# Side-chain replacements in an antibody against mitomycin resistance protein

The target, bacterial mitomycin resistance protein: MLTNLTALPNIGKAIASDLMAIGIDSSDDLKGKDPQKVFNDLKTVMGHRHDPCVYYTLLSVKHFIDTGESLPWWKFTAKGKADLASSARRTS

The starting antibody Fv, numbered sequentially along each chain: VH: QVQLVESGGGLIQPGGSLRLSCAVSGFTFDDYLMTWVRQAPGKGLEWVSVILDETDFSYADSVVGRFTISRDNSKNTLYLQMNSLRAEDTAVYYCASYGPEYFRNGGFDYWGQGTLVTVSS VL: DIQMTQSPSTLSASVGDRVTITCRASQSIKDVLAWYQQKPGKAPKLLIYDDDELESGVPSRFSGSGSGTEFTLTISSLQPDDFATYYCQQTIYFSRVTFGQGTKVDIK

This is the structural model for those sequences.
């Protein structure tokens, strides 16, 4: 059921469906998971839709799970860009 | 009460420059993604540019290199600097916002009344 | 960029009619779609966001549906206030925004 995931901040039906396709069916399934690992796993089902804003969204969800605070995904672009830049250098 | 008020439109010759302003009140301006959308007379809506901050902005291909979007959060004002204007830039220019209460990817919830830019010899 | 194609471009309808407007994307956009209503001389008004969520204050006769590449706006029983031009809009997050070309709903 998508209703549980779409109750999370910044999560619409499309991203919720993609999360379910990789075995994440609820907010509880996200507790303790590394957002960057979830982002990387989503590549298998998202194809061309796999873009950095997906990662920023996952950071906002982690923030909500950890603190209860709902923020727009674009508040996480600075951290998200830094994280993704670090990962790219390490794999090259 | 949220208000977005555009100004700075007018008649300009091709090759000229014009700066549009959008004065915003009724919400915490810094938290909102701001956009310019234009509409040529009798035509549809065309997205022009969007800005969150100094590092997060984007332009339509039709205006990139000629238009510059900026914002001054201390003045609650959005700007569009338009250079090298062409006849096809003739349109009503709207500012619009995407607010924090739209955490999902959605639409622009607040719009100004628009300001007319006419580029003609 | 993602192309958004609306159909029909113009339709004529009577008060009480069920009206359906279609928006097709050139690539999958899933749930990143909004619908706007615009009347002559006025700014657009957001009706639907997230492909099927009603904006506050929008009458329940408006509904959105669809996914992937095909989306519809439905007006279940057309009212006099609904004669207007309707636009779909997509964004892949904030960085690229595209509107459909519009659908004008005229009185029959």
């Amino acid at each position: 059921m998508l209703t549980n995931l779409t109750a999370l901040p910044n999560i619409g039906k499309a991203i919720a469906s993609d999360l379910m396709a990789i075995g994440i069916d609820s907010s509880d399934d996200l507790k303790g998971k590394d957002p960057q690992k979830v982002f990387n796993d989503l590549k298998t089902v998202m194809g061309h839709r796999h873009d950095p804003c997906v990662y920023y969204t996952l950071l906002s969800v982690k923030h909500f799970i950890d603190t209860g605070e709902s923020l727009p995904w674009w508040k996480f672009t600075a951290k998200g860009k830094a994280d993704l830049a670090s990962s790219a250098r390490r794999t090259s | 009460q949220v208000q977005l008020v555009e100004s700075g439109g007018g008649l300009i010759q091709p090759g000229g420059s014009l700066r549009l302003s959008c004065a915003v009140s009724g919400f915490t301006f810094d938290d909102y993604l701001m956009t310019w959308v234009r509409q040529a007379p009798g035509k549809g809506l065309e997205w022009v540019s969007v800005i969150l901050d100094e590092t997060d902005f984007s332009y339509a291909d039709s205006v990139v290199g000629r238009f510059t979007i900026s914002r001054d959060n201390s003045k609650n004002t959005l700007y569009l600097q338009m250079n090298s204007l062409r006849a096809e830039d003739t349109a009503v220019y709207y500012c619009a916002s995407y607010g924090p209460e739209y955490f999902r990817n959605g639409g622009f919830d607040y719009w100004g009344q628009g300001t007319l830019v006419t580029v003609s010899s | 960029d993602i192309q958004m194609t609306q159909s029909p471009s113009t339709l004529s309808a009577s008060v009480g009619d069920r009206v359906t407007i279609t928006c097709r994307a050139s690539q999958s956009i899933k749930d990143v779609l909004a619908w706007y209503q615009q009347k002559p001389g006025k700014a657009p008004k957001l009706l639907i966001y997230d492909d099927d969520e009603l904006e506050s204050g929008v009458p329940s006769r408006f509904s959105g549906s669809g996914s992937g590449t095909e989306f519809t706006l439905t007006i279940s029983s057309l009212q006099p206030d609904d004669f207007a031009t309707y636009y779909c809009q997509q964004t892949i997050y904030f960085s690229r925004v595209t509107f459909g070309q519009g659908t004008k709903v005229d009185i029959k």

All structures and outcomes here are computed, and none has been confirmed by experiment.

## Heavy N105A + light D31I + D52A + F94H

Light Asp31 touches target Ala14, Asp52 pairs with target Lys13, and Phe94 meets target Cys53 and Trp73, while heavy Asn105 has no stable partner. What happens when all four change?

Predicted affinity is lower, so the starting design remains the parent sequence, the best so far. The variant has no reliable placement, and no single replacement can be blamed.

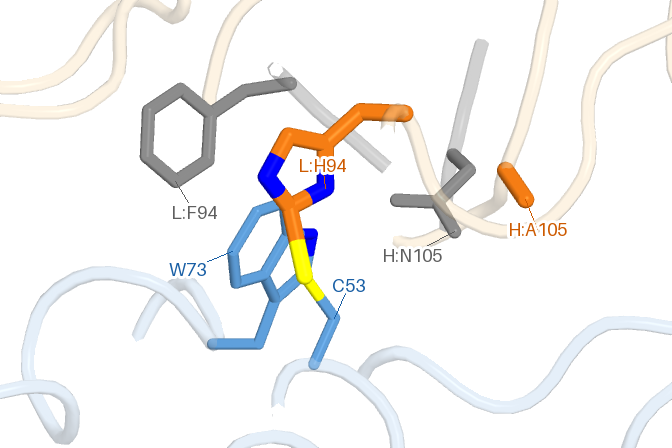
Light F94H and heavy N105A with target Cys53 and Trp73, showing old side chains in gray, new ones in orange and target residues in blue. These views use one predicted model apiece and draw its polar contacts as dashes; the text counts only contacts that most of the models share.

## Light D52E

Light Asp52 forms a salt bridge with target Lys13. How does a longer acid fare?

Predicted affinity hardly moves, and Asp stays. Glu only grazes Lys13, and light Lys30 loses its bridge to target Asp18. A new contact between heavy Pro100 and target Trp74 may compensate.

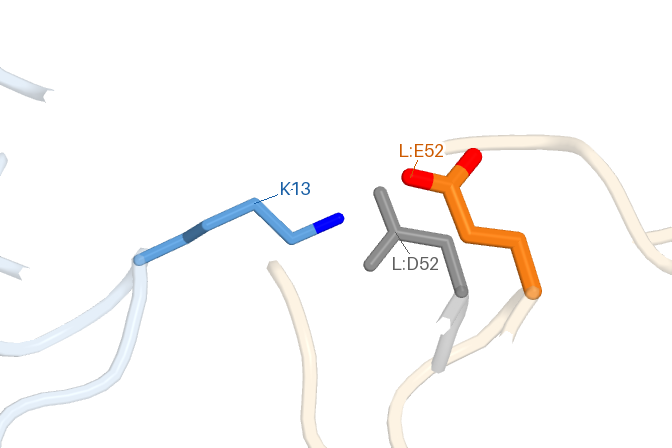
Light D52E with target Lys13.

## Heavy G99R

Heavy Gly99 just brushes target Trp74. What does a long, positive side chain do here?

The parent sequence stands, with predicted affinity about level. Arg also scarcely reaches Trp74, so its bulk probably goes unused.

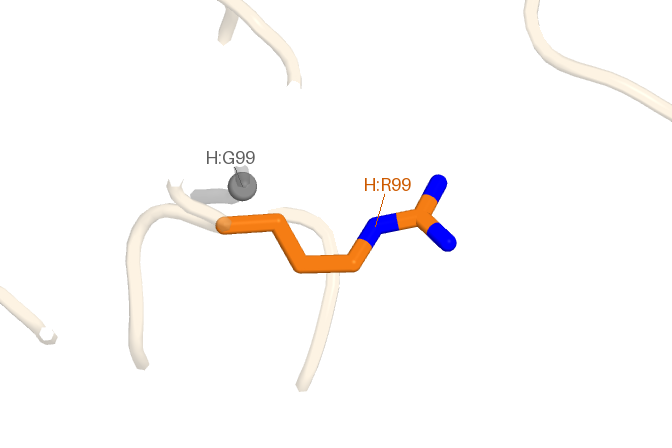
Heavy G99R, with no target residue near enough to draw.

## Heavy L52E + T55V + D56N + Y98K

Heavy Leu52 rests on target Trp74, Thr55 grazes target Lys81, Asp56 bridges to that lysine, and Tyr98 has no consistent contact. What follows from replacing them together?

The variant is dropped for lower predicted affinity, and its position is uncertain. Losing a nonpolar contact and a charge pair could both matter, but the effects cannot be separated.

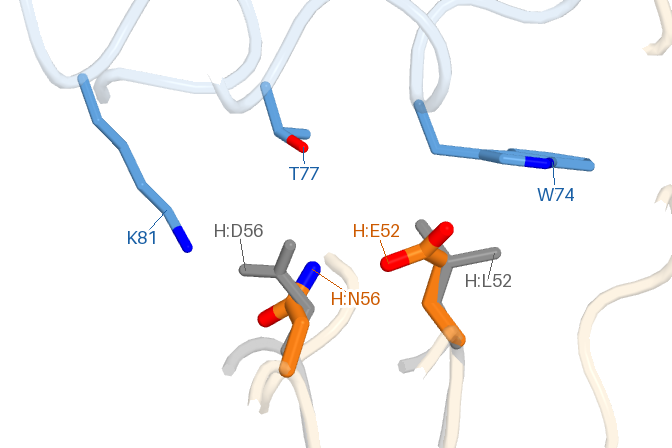
Heavy D56N and L52E, laid onto the parent's pose, with target Trp74, Thr77 and Lys81.

## Heavy R104L

Heavy Arg104 lies against target Asn10 and Gly12. How does a nonpolar residue compare?

Predicted affinity is higher, making this the parent sequence. Leu settles against target Ile15, Cys53 and Trp73, while heavy Phe103 gains target Ile11 and Gly12. Burying nonpolar surface may help, as may removing a positive charge near target Lys13.

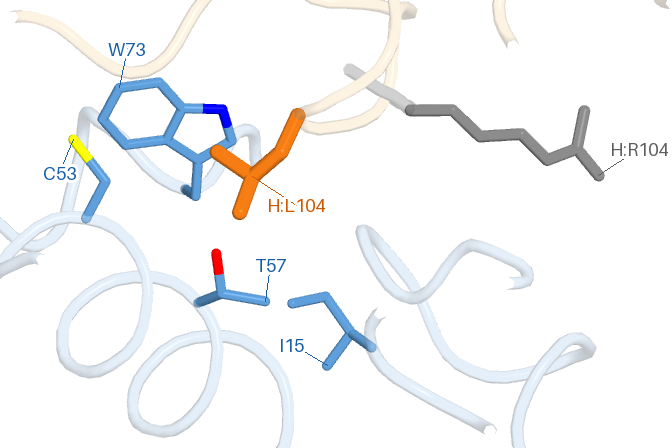
Heavy R104L with target Ile15, Cys53, Thr57 and Trp73, the old binder laid onto the new pose.

## Heavy Y98E

Heavy Tyr98 now leans on target Trp74. What if an acid takes its place?

With Glu, predicted affinity is lower and no dependable pose emerges, so Tyr stays. A carboxylate is probably a poor substitute for a ring beside tryptophan.

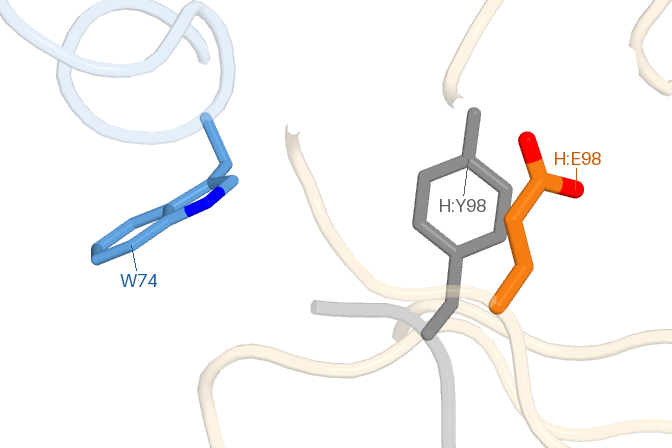
Heavy Y98E with target Trp74.

## Light Y93D

Light Tyr93 lies along target Arg49. How does a negative charge fare next to that arginine?

Predicted affinity is far lower, and the variant, which cannot be placed with confidence, is discarded. Asp likely forfeits the ring's broad surface, and target Asp51 nearby may repel it.

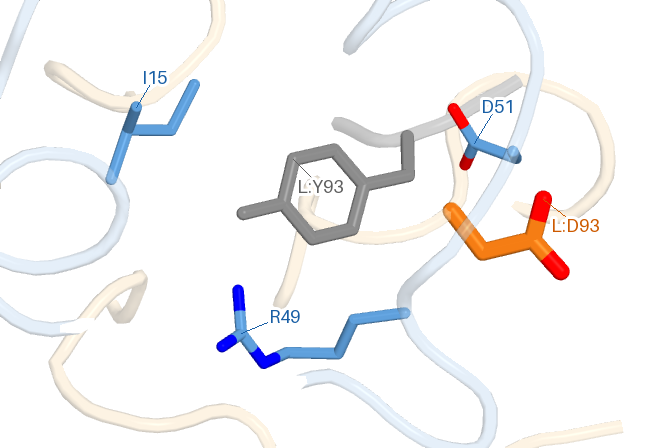
Light Y93D with target Ile15, Arg49 and Asp51.

## Heavy F103W + light D31Y + V32D + F94P

Heavy Phe103 covers target Asn10, Ile11 and Gly12. Light Asp31 and Val32 skim target Lys13 and Ala14 respectively, and Phe94 meets target Cys53 and Trp73. What does this combination do?

All four replacements enter the parent sequence, as predicted affinity is higher. Trp103 touches Gly12, Tyr31 covers Lys13 and Ala14, Asp32 still skims Ala14, and Pro94 meets Trp73. Light Asp50 gains a hydrogen bond to the Lys13 backbone. Closer packing around Lys13 may contribute, though the credit belongs to the group.

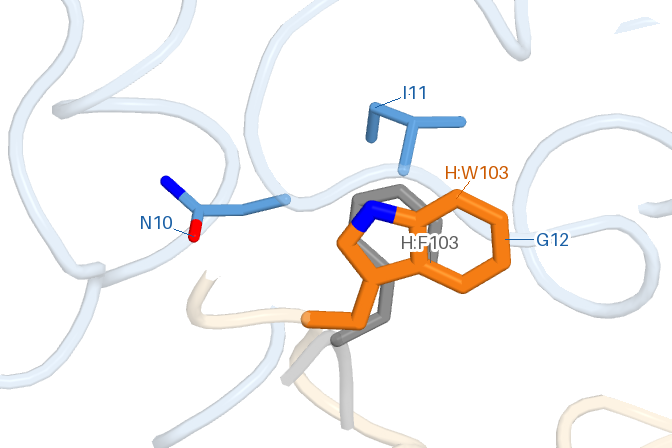
Heavy F103W with target Asn10, Ile11 and Gly12.

## Heavy G106Q

Heavy Gly106 makes no lasting contact with the target. Does a side chain here matter?

It does: predicted affinity is lower, and Gly is kept. Gln finds no partner, while light Ser28 loses its hydrogen bond to target His48. The loop may need glycine's flexibility or small size.

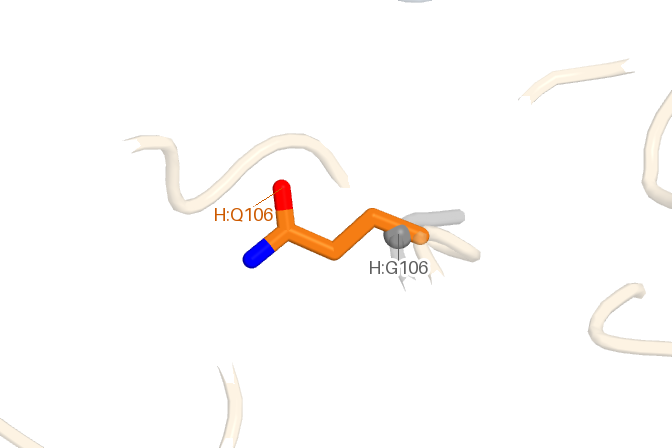
Heavy G106Q, with no target residue within drawing range.

## Heavy L104H

Heavy Leu104 sits against target Ile15 and Cys53. How does a polar ring compare?

Higher predicted affinity carries His into the parent sequence. It lies on target Asn10, Ile11 and Gly12, while heavy Trp103 gains target Leu71, Pro72 and a backbone hydrogen bond with Trp73. Heavy Asp31 lets go of target Trp74 and Lys75. His may suit the loop Arg once touched because it is compact and mostly uncharged.

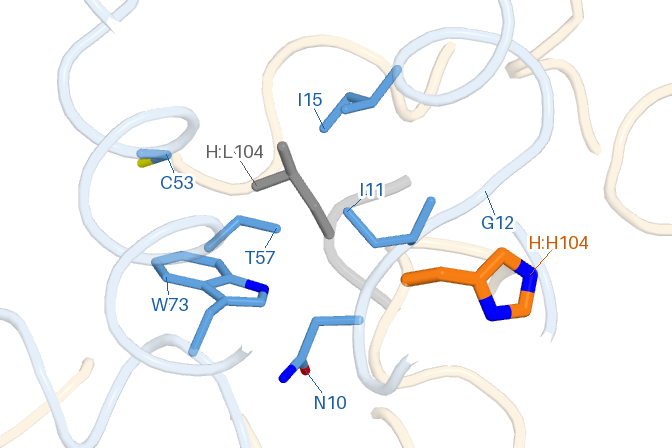
Heavy L104H with target Asn10, Ile11, Gly12, Ile15, Cys53, Thr57 and Trp73.

## Heavy Y32Q

Heavy Tyr32 has only a glancing contact with target Trp74. What changes with Gln?

Predicted affinity comes out lower, so Tyr remains. Gln is just as peripheral, but heavy Leu52 loses target Trp73 and heavy Trp103 loses target Leu71 and Pro72. The ring may brace the neighboring loops.

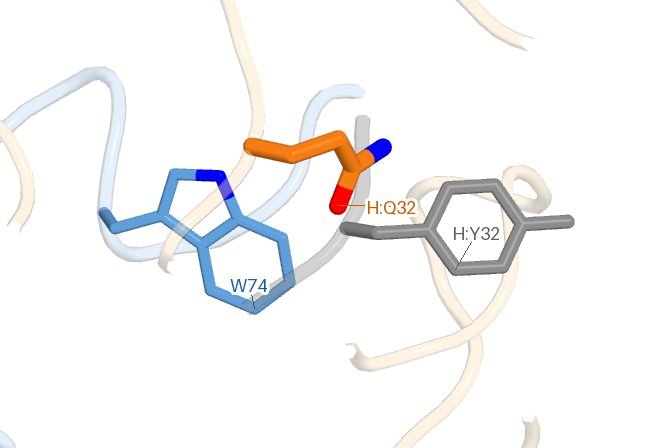
Heavy Y32Q with target Trp74.

## Light Y93F

Light Tyr93 now hydrogen-bonds to target His48 and packs against His48, Arg49 and Asp51. What is its hydroxyl worth?

Without it, predicted affinity is higher, and Phe joins the parent sequence. The packing survives while the hydrogen bonding disappears, which suggests that the hydroxyl does not repay the cost of shedding water.

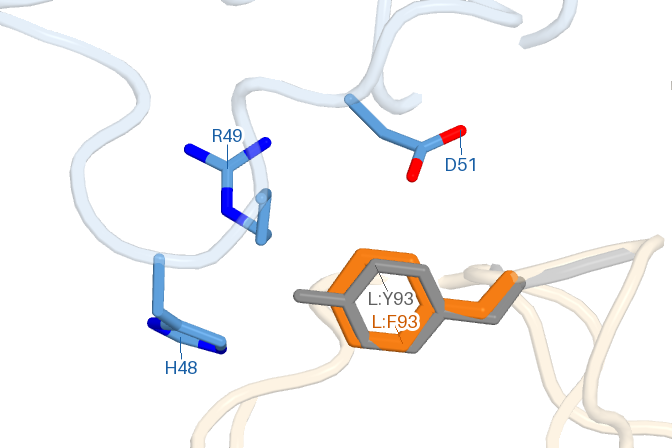
Light Y93F with target His48, Arg49 and Asp51.

## Light F93S

Light Phe93 spans target His48, Arg49 and Asp51. How does a small polar residue do there?

Ser gives lower predicted affinity and is set aside. It holds none of those contacts. Taken with the Asp result, this points to a need for the ring's surface.

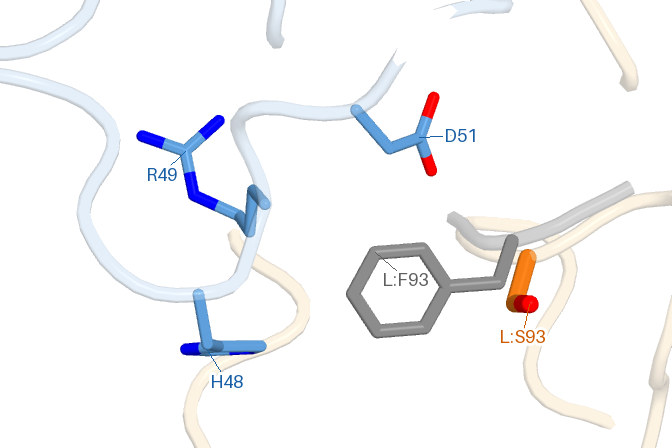
Light F93S with target His48, Arg49 and Asp51.

## Heavy Y32Q with light Phe93

Heavy Tyr32 still only brushes target Trp74. What does Gln do in the current parent sequence?

This time predicted affinity is far lower, and Tyr again stays. Gln remains marginal, but heavy Leu52 and Trp103 lose contacts with target Trp73, and heavy Asp53 loses target Thr77. A supporting role fits both results, though the contacts do not explain the steeper drop.

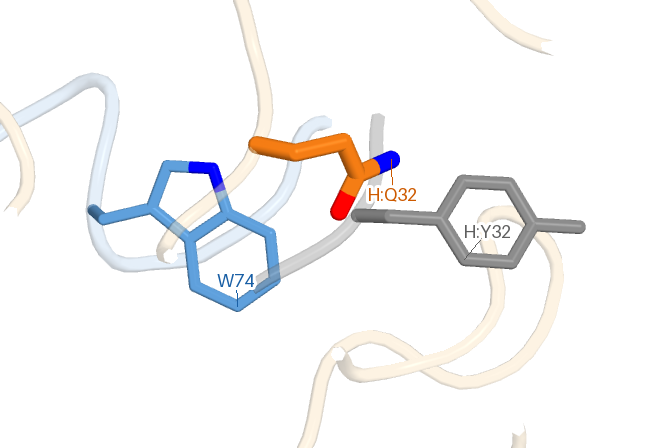
Heavy Y32Q beside target Trp74.

## Light E53D

Light Glu53 has no regular partner on the target. What does shortening it do?

Predicted affinity is essentially unchanged, so Glu is retained. Asp forms a salt bridge with target Lys13, which may add little because light Asp52 already pairs with that lysine.

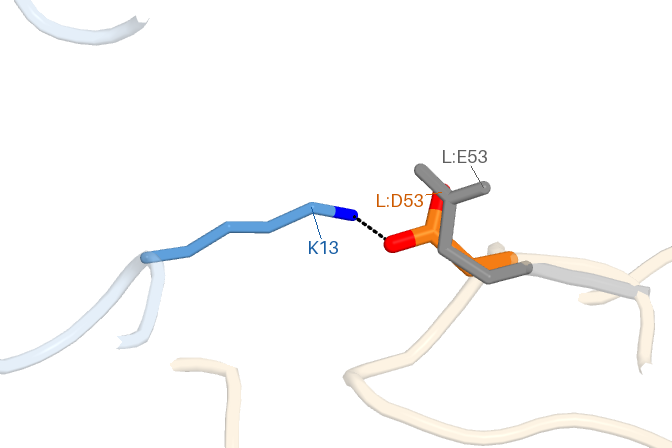
Light E53D with target Lys13.

## Heavy D53N + D56E + Y98V + H104L

Heavy Asp53 hydrogen-bonds to target Thr77, and Asp56 touches Thr77 and bridges to target Lys81. Heavy Tyr98 rests on target Trp74, and His104 on target residues 10 to 12. How do these four replacements add up?

They leave predicted affinity lower and are not kept. Glu56 preserves its contacts, but Asn53 loses the hydrogen bond, Val98 loses Trp74, and Leu104 shifts to target Trp73. Earlier single replacements make positions 98 and 104 plausible causes, without proving either.

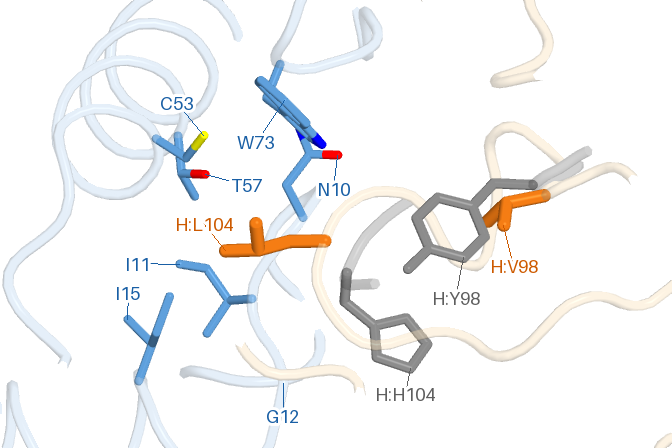
Heavy H104L and Y98V with target Asn10, Ile11, Gly12, Ile15, Cys53, Thr57 and Trp73.

## Light K30Y

Light Lys30 touches target Ala14, hydrogen-bonds to Ser17 and bridges to Asp18, but also lies against the like-charged Arg49. What happens with a neutral ring?

Predicted affinity is far lower, so Lys stays. Tyr packs on Ala14 and Ser17 without either polar bond. Those bonds probably outweigh any repulsion from Arg49.

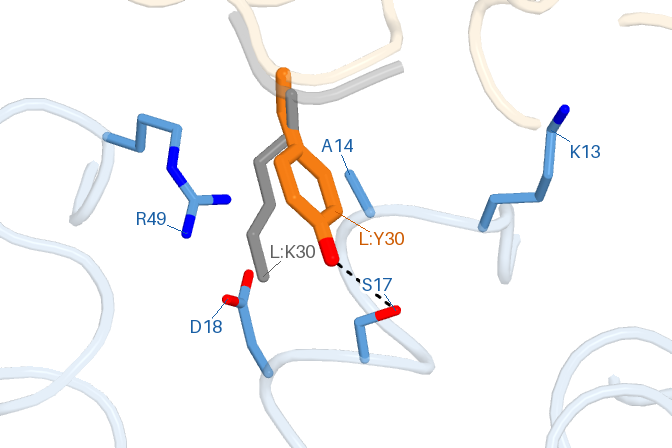
Light K30Y with target Lys13, Ala14, Ser17, Asp18 and Arg49.

## The resulting design

The best design carries heavy F103W + R104H and light D31Y + V32D + Y93F + F94P. Its predicted affinity is far higher than at the start, and its modelled interface is moderately confident.

Final sequence: VH: QVQLVESGGGLIQPGGSLRLSCAVSGFTFDDYLMTWVRQAPGKGLEWVSVILDETDFSYADSVVGRFTISRDNSKNTLYLQMNSLRAEDTAVYYCASYGPEYWHNGGFDYWGQGTLVTVSS VL: DIQMTQSPSTLSASVGDRVTITCRASQSIKYDLAWYQQKPGKAPKLLIYDDDELESGVPSRFSGSGSGTEFTLTISSLQPDDFATYYCQQTIFPSRVTFGQGTKVDIK

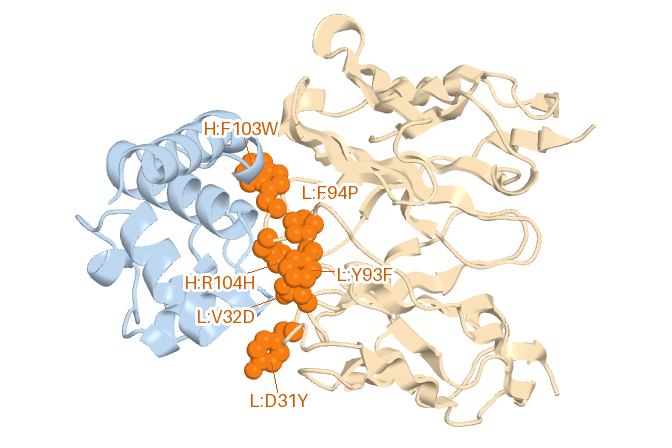
The whole final complex, with the target pale blue, the binder pale orange and side chains that differ from the start as orange spheres.

## What this target wants

The predictions favor aromatic and nonpolar cover for target Trp73 and Trp74, supplied by heavy Leu33, Leu52, Tyr98 and Trp103 and light Pro94. At heavy 104 they prefer His, lying on target residues 10 to 12, over Leu or Arg. At light 93 they prefer a ring against target His48, Arg49 and Asp51, with Phe ahead of Tyr.

Among charged contacts, light Lys30 facing target Ser17 and Asp18 has the clearest support. Acids at light 52, heavy 30 and heavy 56 meet target Lys13, Lys75 and Lys81 respectively, though another acid bridging to Lys13 brings no predicted gain.

The predictions argue against small polar residues at light 93, an acid at heavy 98 and losing the lysine at light 30. They also favor keeping heavy Tyr32 and Gly106, which seem to matter despite having little or no contact with the target.